The target is a thioredoxin domain-containing protein from Neisseriaceae.

Target sequence: MKKYVGLAALLAAAPLYAADLVNHADNRPASLDTGAQKRVQVVNVWATWCVPCRREMPALSQWYAAEKRQRRGVRVEMAGVALDKPADVSRFLQSVPVRYPILRYTGNDSTAWMRGLGNPTGALPFTVIRAPACGNYRKALLGEVSPQQLTQAVEAAAAQCRAG

Starting minibinder: MKVKIFLEEVNDEILKEIENNGTVTLEVPGEPIITLKAMSLAVESEDKKPIYAFLTEGEVDEGLAKKLKKALHKKNDENPEDIDIDKYIAEV

Co-folded model of the target and the binder:
Amino acid sequence: MKKYVGLAALLAAAPLYAADLVNHADNRPASLDTGAQKRVQVVNVWATWCVPCRREMPALSQWYAAEKRQRRGVRVEMAGVALDKPADVSRFLQSVPVRYPILRYTGNDSTAWMRGLGNPTGALPFTVIRAPACGNYRKALLGEVSPQQLTQAVEAAAAQCRAG
Amino acid sequence: MKVKIFLEEVNDEILKEIENNGTVTLEVPGEPIITLKAMSLAVESEDKKPIYAFLTEGEVDEGLAKKLKKALHKKNDENPEDIDIDKYIAEV
């Protein structure tokens, strides 16, 4: 009988909207969706009031600049997602500039949003390496990360994308 | 088990340690110096200071986790006798 079809149809009837993200540079809608493309995505969630976030960001920027020169056989992209209002993010980036794209979370429940990415408490900093089209790879890194940790996670994700 | 220990506010000593190192170090009798990685929770209002979570880098047993919680609260100028030792520890 069809009693479960109604619940599944309700979930399927909800359209996939752009995530509650905007590009900080132009305030246009942004998305972490990679579709079916084999890509490795590094997502760093941070805030201007988060002291350990501010500590790691210069090294993340240097890591990103170096990563863009790597030949891993799969595209690697990065975004930093700020939880702050536009003016606070702009002011912070004047003193702590980074080379990777900055997005802002514009939803009303950042803890729930981060739980879906692998952060059960919403504590910051939080970095996730994901490759949904590569066996749904996901590696959540809680707290400050080193360039070595990032490189290890990105290579693991890239290897999974190449296997196949 | 890896654990998170939460403090609602940190004193100036701990805040300076976080600013300088991203970690806090604790002396627990009978143990080597233990380093906890600092994280911050989202600020719910502009007038509130961040809540801090301190994550063990390696596995600890329940007994050590409780000692770390007491040491952290003591370092934060709190009386460990007034703290519900079981309430502020979360497994990761």
């Amino acid at each position: 009988m069809k009693k479960y079809v109604g619940l599944a149809a309700l979930l399927a009837a909800a359209p996939l909207y752009a995530a509650d993200l905007v590009n900080h540079a132009d305030n246009r809608p942004a998305s972490l969706d990679t579709g079916a493309q084999k890509r490795v995505q590094v997502v760093n969630v941070w805030a201007t009031w988060c002291v350990p976030c501010r500590r790691e960001m210069p090294a993340l920027s240097q890591w990103y600049a170096a990563e863009k020169r790597q030949r891993r056989g799969v595209r690697v992209e990065m975004a930093g997602v700020a939880l702050d209002k536009p003016a606070d993010v702009s002011r912070f980036l004047q003193s702590v500039p980074v080379r990777y794209p900055i997005l802002r979370y514009t939803g009303n429940d950042s803890t729930a949003w981060m739980r879906g990415l692998g952060n059960p408490t919403g504590a910051l900093p939080f970095t996730v390496i994901r490759a949904p089209a590569c066996g749904n790879y996901r590696k959540a890194l809680l707290g400050e990360v080193s360039p070595q940790q990032l490189t290890q996670a990105v290579e693991a994700a890239a290897a999974q994308c190449r296997a196949g | 088990m890896k654990v998170k220990i939460f403090l609602e506010e940190v004193n100036d000593e701990i805040l300076k340690e976080i600013e300088n190192n991203g970690t806090v170090t604790l002396e627990v009798p009978g143990e080597p110096i233990i380093t906890l990685k600092a994280m911050s929770l989202a600020v719910e209002s502009e007038d509130k200071k961040p809540i801090y979570a301190f994550l063990t880098e390696g596995e600890v047993d329940e007994g050590l986790a409780k000692k770390l919680k007491k040491a952290l609260h003591k370092k934060n100028d709190e009386n460990p006798e007034d703290i519900d030792i079981d309430k502020y520890i979360a497994e990761v």

None of these binders was made or tested, and every structure and binding effect is a prediction.

## Variant 1: G22W

Q: Binder G22 sits in a loop, just grazing target R55 and E144. Would dropping G22W mean missing a better binder?

A: No, predicted binding falls sharply, and the start remains the current lead. No reliable binding arrangement emerges. Tryptophan may be too bulky here, or the loop may need glycine's flexibility.

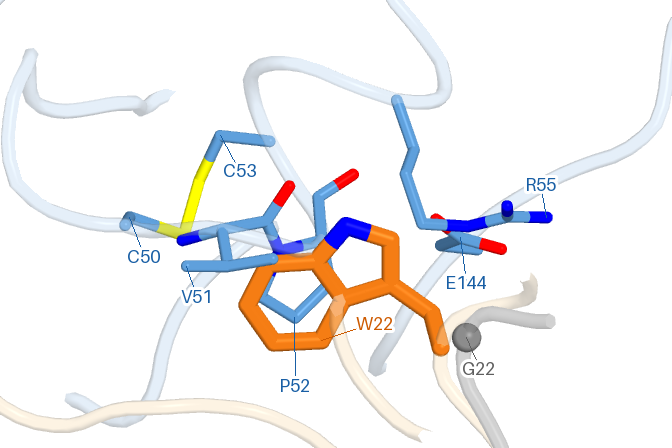
G22W laid onto the earlier pose near target P52, R55 and E144, with the old residue gray, the new one orange and target residues blue. Each close-up shows one of several predicted models, with close polar atoms joined by dashes; only those that persist from model to model count as bonds in the text.

## Variant 2: E19R/M39I/L41V

Q: In binder helix 1, E19 touches target V51 and makes a backbone hydrogen bond to R55. On strand 3, M39 rests against target A123, L124, L142 and G143, and L41 against target T121 and A123. Does E19R/M39I/L41V reduce affinity?

A: Yes, predicted affinity drops steeply, with no convincing complex. Arginine might repel target R55, and the branched replacements might lack reach, but their effects can't be separated.

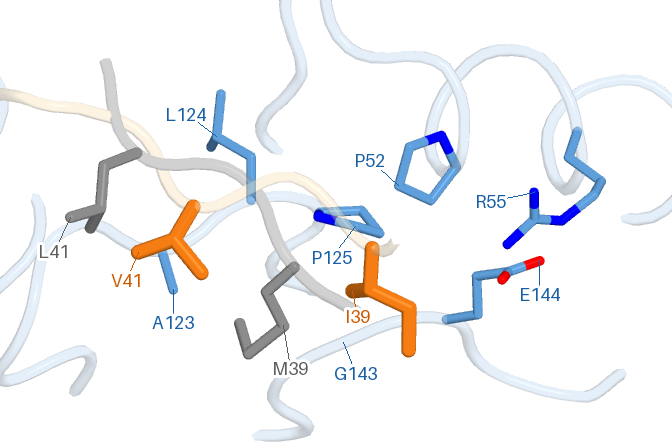
M39I and L41V with target A123, L124 and G143.

## Variant 3: A38Q

Q: Binder A38, on strand 3, only brushes target P52. What does A38Q do to complex formation?

A: It is predicted to be strongly disfavoured, and the binder can't be placed with confidence. Alanine probably occupies a space too tight for a longer, polar side chain.

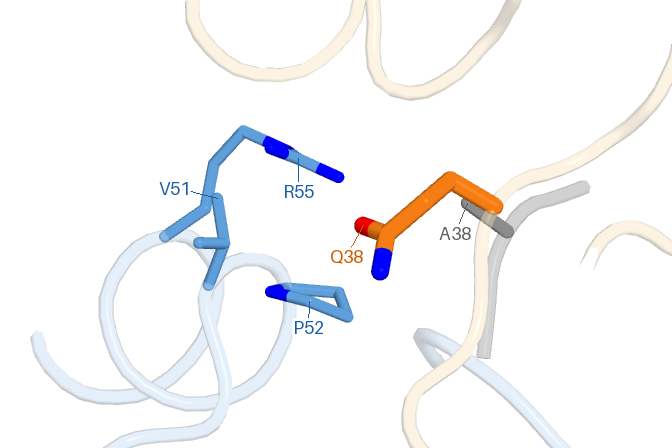
A38Q with target V51, P52 and R55.

## Variant 4: S40M

Q: Binder S40, on strand 3, lies against target W49 and C50 and shares a backbone-to-backbone hydrogen bond with target L124. If I skip S40M, do I miss a better binder?

A: Yes, it is predicted to bind better and becomes the current lead. Methionine keeps those contacts and also reaches target V51 and P52, although binder I18 loses touch with P52. The long, flexible side chain likely covers this nonpolar patch more fully than serine can.

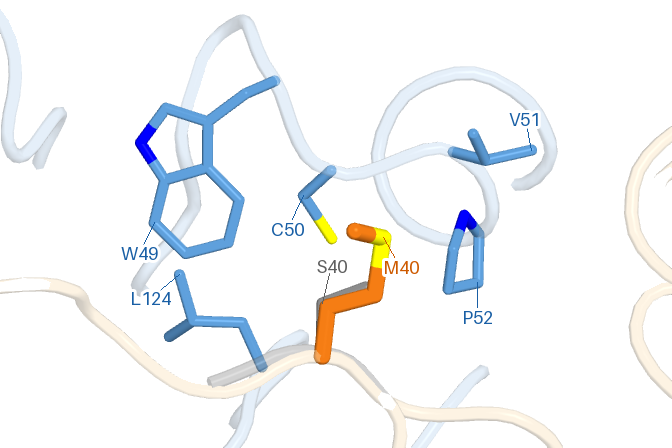
S40M with target W49, C50, V51, P52 and L124.

## Variant 5: K4M

Q: Binder K4, on strand 1, hydrogen-bonds to target T121. Does K4M weaken binding?

A: Yes, predicted binding is far weaker, so the current lead keeps lysine. The binder sits differently, with M4 against target L142. In this design, the hydrogen bond may help set the binder's orientation.

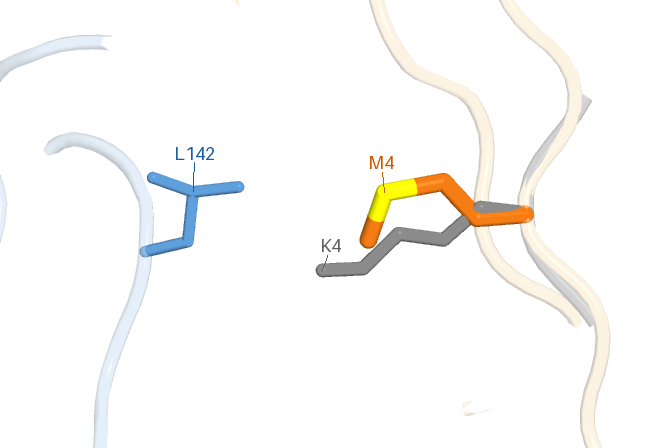
K4M with target L142, the old binder laid onto the new pose.

## Variant 6: I18D

Q: Binder I18, in helix 1, leans on target V51. How does I18D affect complex formation?

A: The complex is predicted to be much less favourable, and no dependable placement appears. Aspartate is short, charged and poor at forming helices, so it probably suits neither the valine opposite nor its own helix.

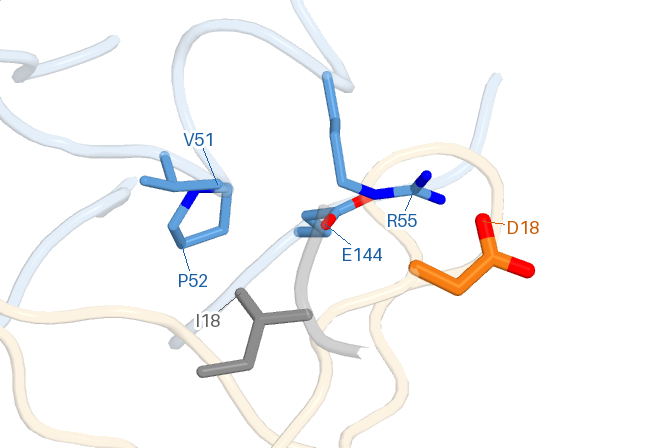
I18D laid onto the earlier pose, with target V51, P52, R55 and E144.

## Variant 7: L41G

Q: Binder L41, on strand 3, touches target A123 in the current lead. Would leaving out L41G cost us a better binder?

A: No, leave it out, as predicted binding declines. Glycine only skims target W49, G122 and A123. Removing the side chain likely sacrifices nonpolar contact and loosens the strand.

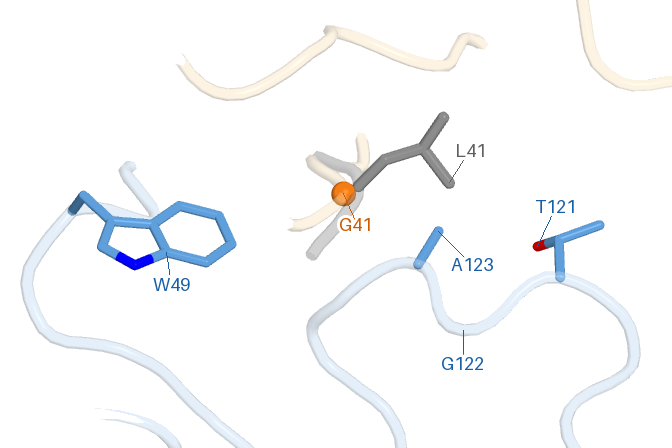
L41G with target W49, T121, G122 and A123.

## Variant 8: A42P/V43P/D77G

Q: Among the binder's loop residues, A42 touches target W49, while V43 and D77 have no lasting target contact. Does A42P/V43P/D77G lower affinity?

A: No, it raises predicted affinity, and all three swaps join S40M in the current lead. Both prolines lie against target W49, while G77 makes no consistent contact. Proline rings stack well on aromatic side chains and stiffen loops, which may explain the gain, though no single swap can take the credit.

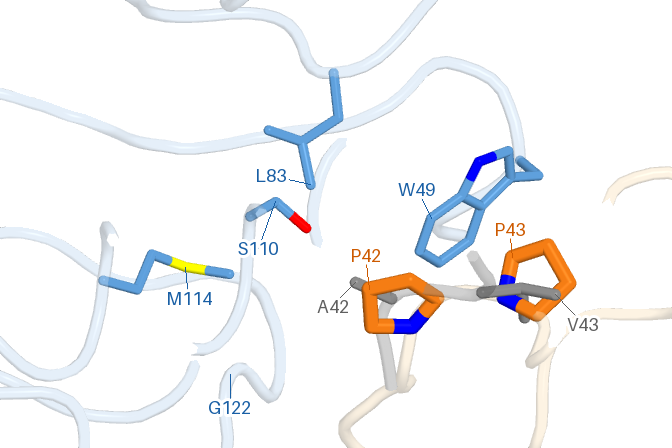
A42P and V43P with target W49, L83 and S110.

## Variant 9: I18K

Q: Binder I18 still meets target V51 from helix 1. What is the forecast for complex formation with I18K?

A: It is predicted to be heavily disfavoured, so isoleucine stays. Lysine finds no stable partner. Binder K4 loses its hydrogen bond to target T121, and binder E19 and N20 lose their backbone bonds to target R55.

Binder I5 and L55 now touch target T121 and L142 respectively, and binder E19 forms a salt bridge with target R55, but these don't compensate. Together with I18D, this suggests that a nonpolar residue here helps seat the helix.

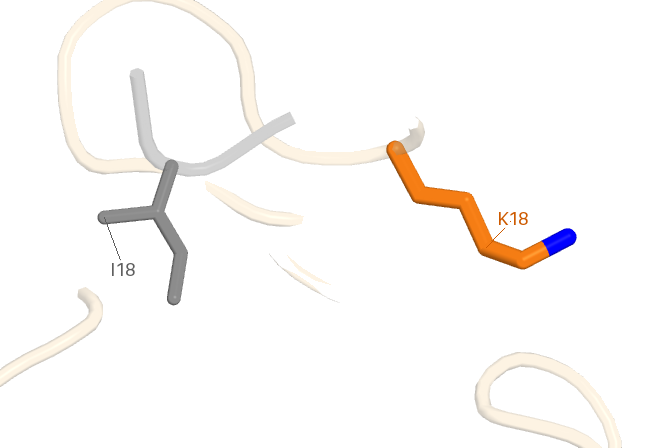
I18K, with the old binder laid onto the new pose and no target residue near enough to draw.

## Variant 10: M40R

Q: Binder M40, on strand 3, covers target W49, C50, V51 and P52 and pairs with the backbone of target L124. Would passing over M40R mean missing a better binder?

A: No, it is predicted to bind far worse, with no trustworthy docked structure. Arginine is long and flexible like methionine, but burying its charge against this nonpolar patch is probably costly.

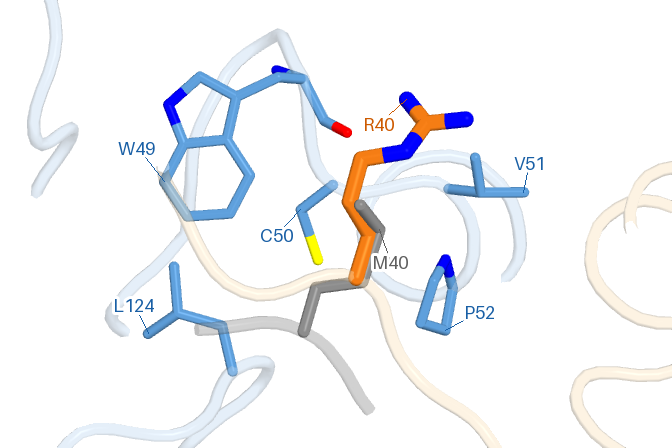
M40R laid onto the earlier pose, with target W49, C50, V51, P52 and L124.

## Variant 11: K4M

Q: The current lead now carries A42P/V43P/D77G, and its K4, on strand 1, still hydrogen-bonds to target T121. Does K4M reduce affinity in this setting?

A: No, predicted affinity rises, and the swap joins the current lead. M4 settles against target T121 and A123, and binder V92 gains contact with target P120.

The same swap fared far worse in variant 5, and only the three loop swaps distinguish the two designs. They may hold the binder in place well enough for nonpolar contact to replace the hydrogen bond.

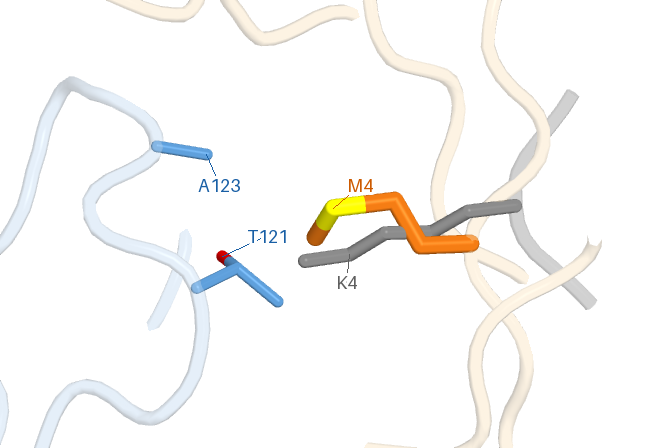
K4M with target T121 and A123.

## Variant 12: N21W

Q: Binder N21, in helix 1, hydrogen-bonds through its backbone to target R55. What happens to complex formation with N21W?

A: It is predicted to be about the same, so the current lead stands. Tryptophan keeps the bond, presumably because a backbone contact depends little on the side chain.

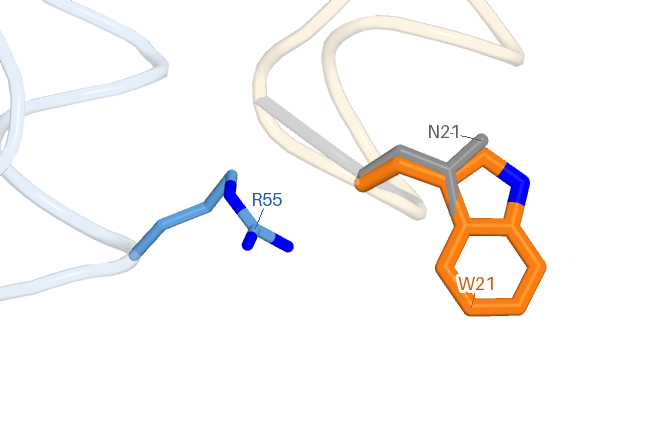
N21W with target R55.

## Variant 13: M39E/M40V/P50I

Q: On binder strand 3, M39 contacts target A123, L124, L142 and G143, and M40 spans target W49 to P52. Binder P50, in a loop, touches target W49. If I drop M39E/M40V/P50I, do I lose a better binder?

A: No, drop it, since predicted binding is much poorer. No credible complex emerges. Glutamate brings charge to a nonpolar surface and valine lacks methionine's reach. Either could hurt, as could losing the proline.

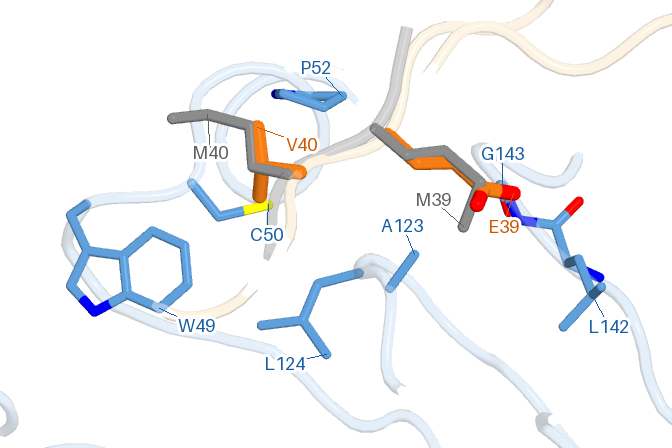
M39E and M40V with target W49, P52, L124 and L142.

## Variant 14: I18Y/M39V/P42W

Q: Binder I18 in helix 1 touches target V51, M39 on strand 3 bridges target A123, L124, L142 and G143, and loop residue P42 meets target W49. Does I18Y/M39V/P42W cut affinity?

A: Yes, predicted affinity falls, and the swaps are set aside. Y18 touches target P52 and R55 and hydrogen-bonds to E144, W42 stays on target W49, and binder Y52 picks up target V51.

However, V39 reaches only target A123 and L124, binder N20 and N21 lose their bonds to target R55, and binder L41 leaves target G122. The losses seem to outweigh the gains, though the responsible swap is unclear.

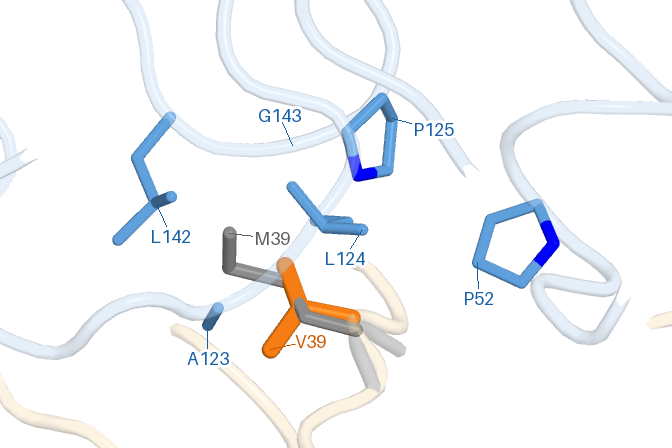
M39V with target A123, L124, L142 and G143.

## Variant 15: M40E/L41F/E46K

Q: On binder strand 3, M40 covers target W49 to P52, and L41 touches target G122 and A123. Binder loop residue E46 forms a salt bridge with target K85. How does complex formation respond to M40E/L41F/E46K?

A: It is predicted to be strongly disfavoured, so the current lead holds. E40 keeps most of methionine's contacts and hydrogen-bonds to the backbone of target V51, while F41 adds target T121. K46 puts a positive charge beside target K85. Repulsion and a partly buried glutamate are both plausible causes.

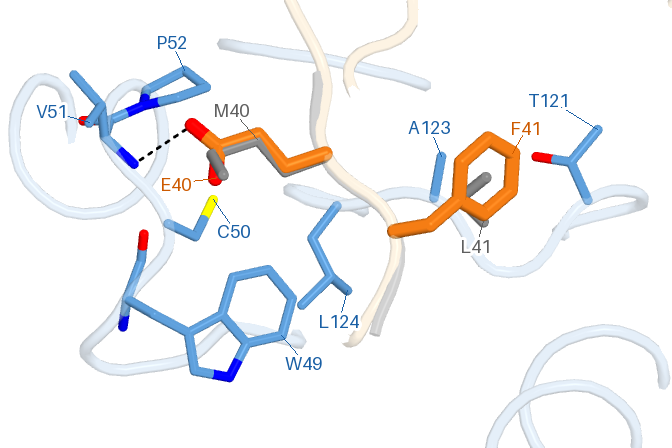
M40E and L41F with target W49, V51, T121 and A123.

## Variant 16: E19L

Q: Binder E19, in helix 1, makes a backbone hydrogen bond to target R55. Would omitting E19L mean missing a better binder?

A: No, predicted binding is about the same, and glutamate stays. Leucine keeps the bond and adds contact with target V51. The contacts don't explain why that brings no clear gain.

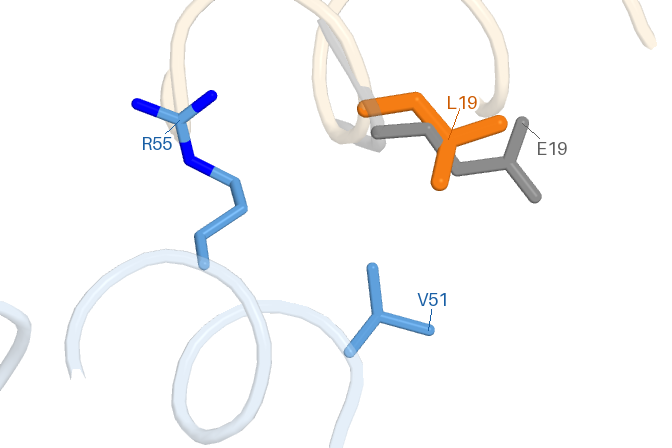
E19L with target V51 and R55.

## What this target wants

The best design is variant 11, which carries K4M/S40M/A42P/V43P/D77G. Its interface is modelled with confidence, and it is predicted to bind far better than the start.

Final sequence: MKVMIFLEEVNDEILKEIENNGTVTLEVPGEPIITLKAMMLPPESEDKKPIYAFLTEGEVDEGLAKKLKKALHKKNGENPEDIDIDKYIAEV

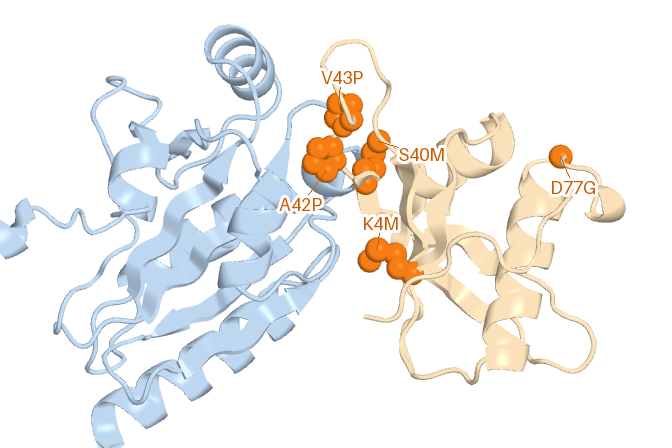
The final complex, with the target pale blue, the binder pale orange and side chains that differ from the start as orange spheres.

The predictions favour a nonpolar binder strand laid across the target's loops and hydrogen-bonded to the backbone of target L124. Methionine suits binder position 40, covering target W49 to P52, and apparently position 39, reaching target L142, although 39 was never changed alone. Leucine beats glycine at 41. Nearby, binder K37 bonds to the backbone of target L142 and E144, a contact no swap probes.

Around this core, the favoured design sets prolines 42, 43 and 50 against target W49, isoleucine 18 on target V51, and an acidic residue at 46 opposite target K85. The backbone of binder residues 19 to 21 holds target R55, leaving some side-chain freedom at 19 and 21. Methionine at binder position 4 is favoured only with the loop swaps in place.

The predictions argue against charge at binder positions 18 and 40, and probably 39, and against bulk at 22 and 38, where small residues seem to matter despite hardly touching the target.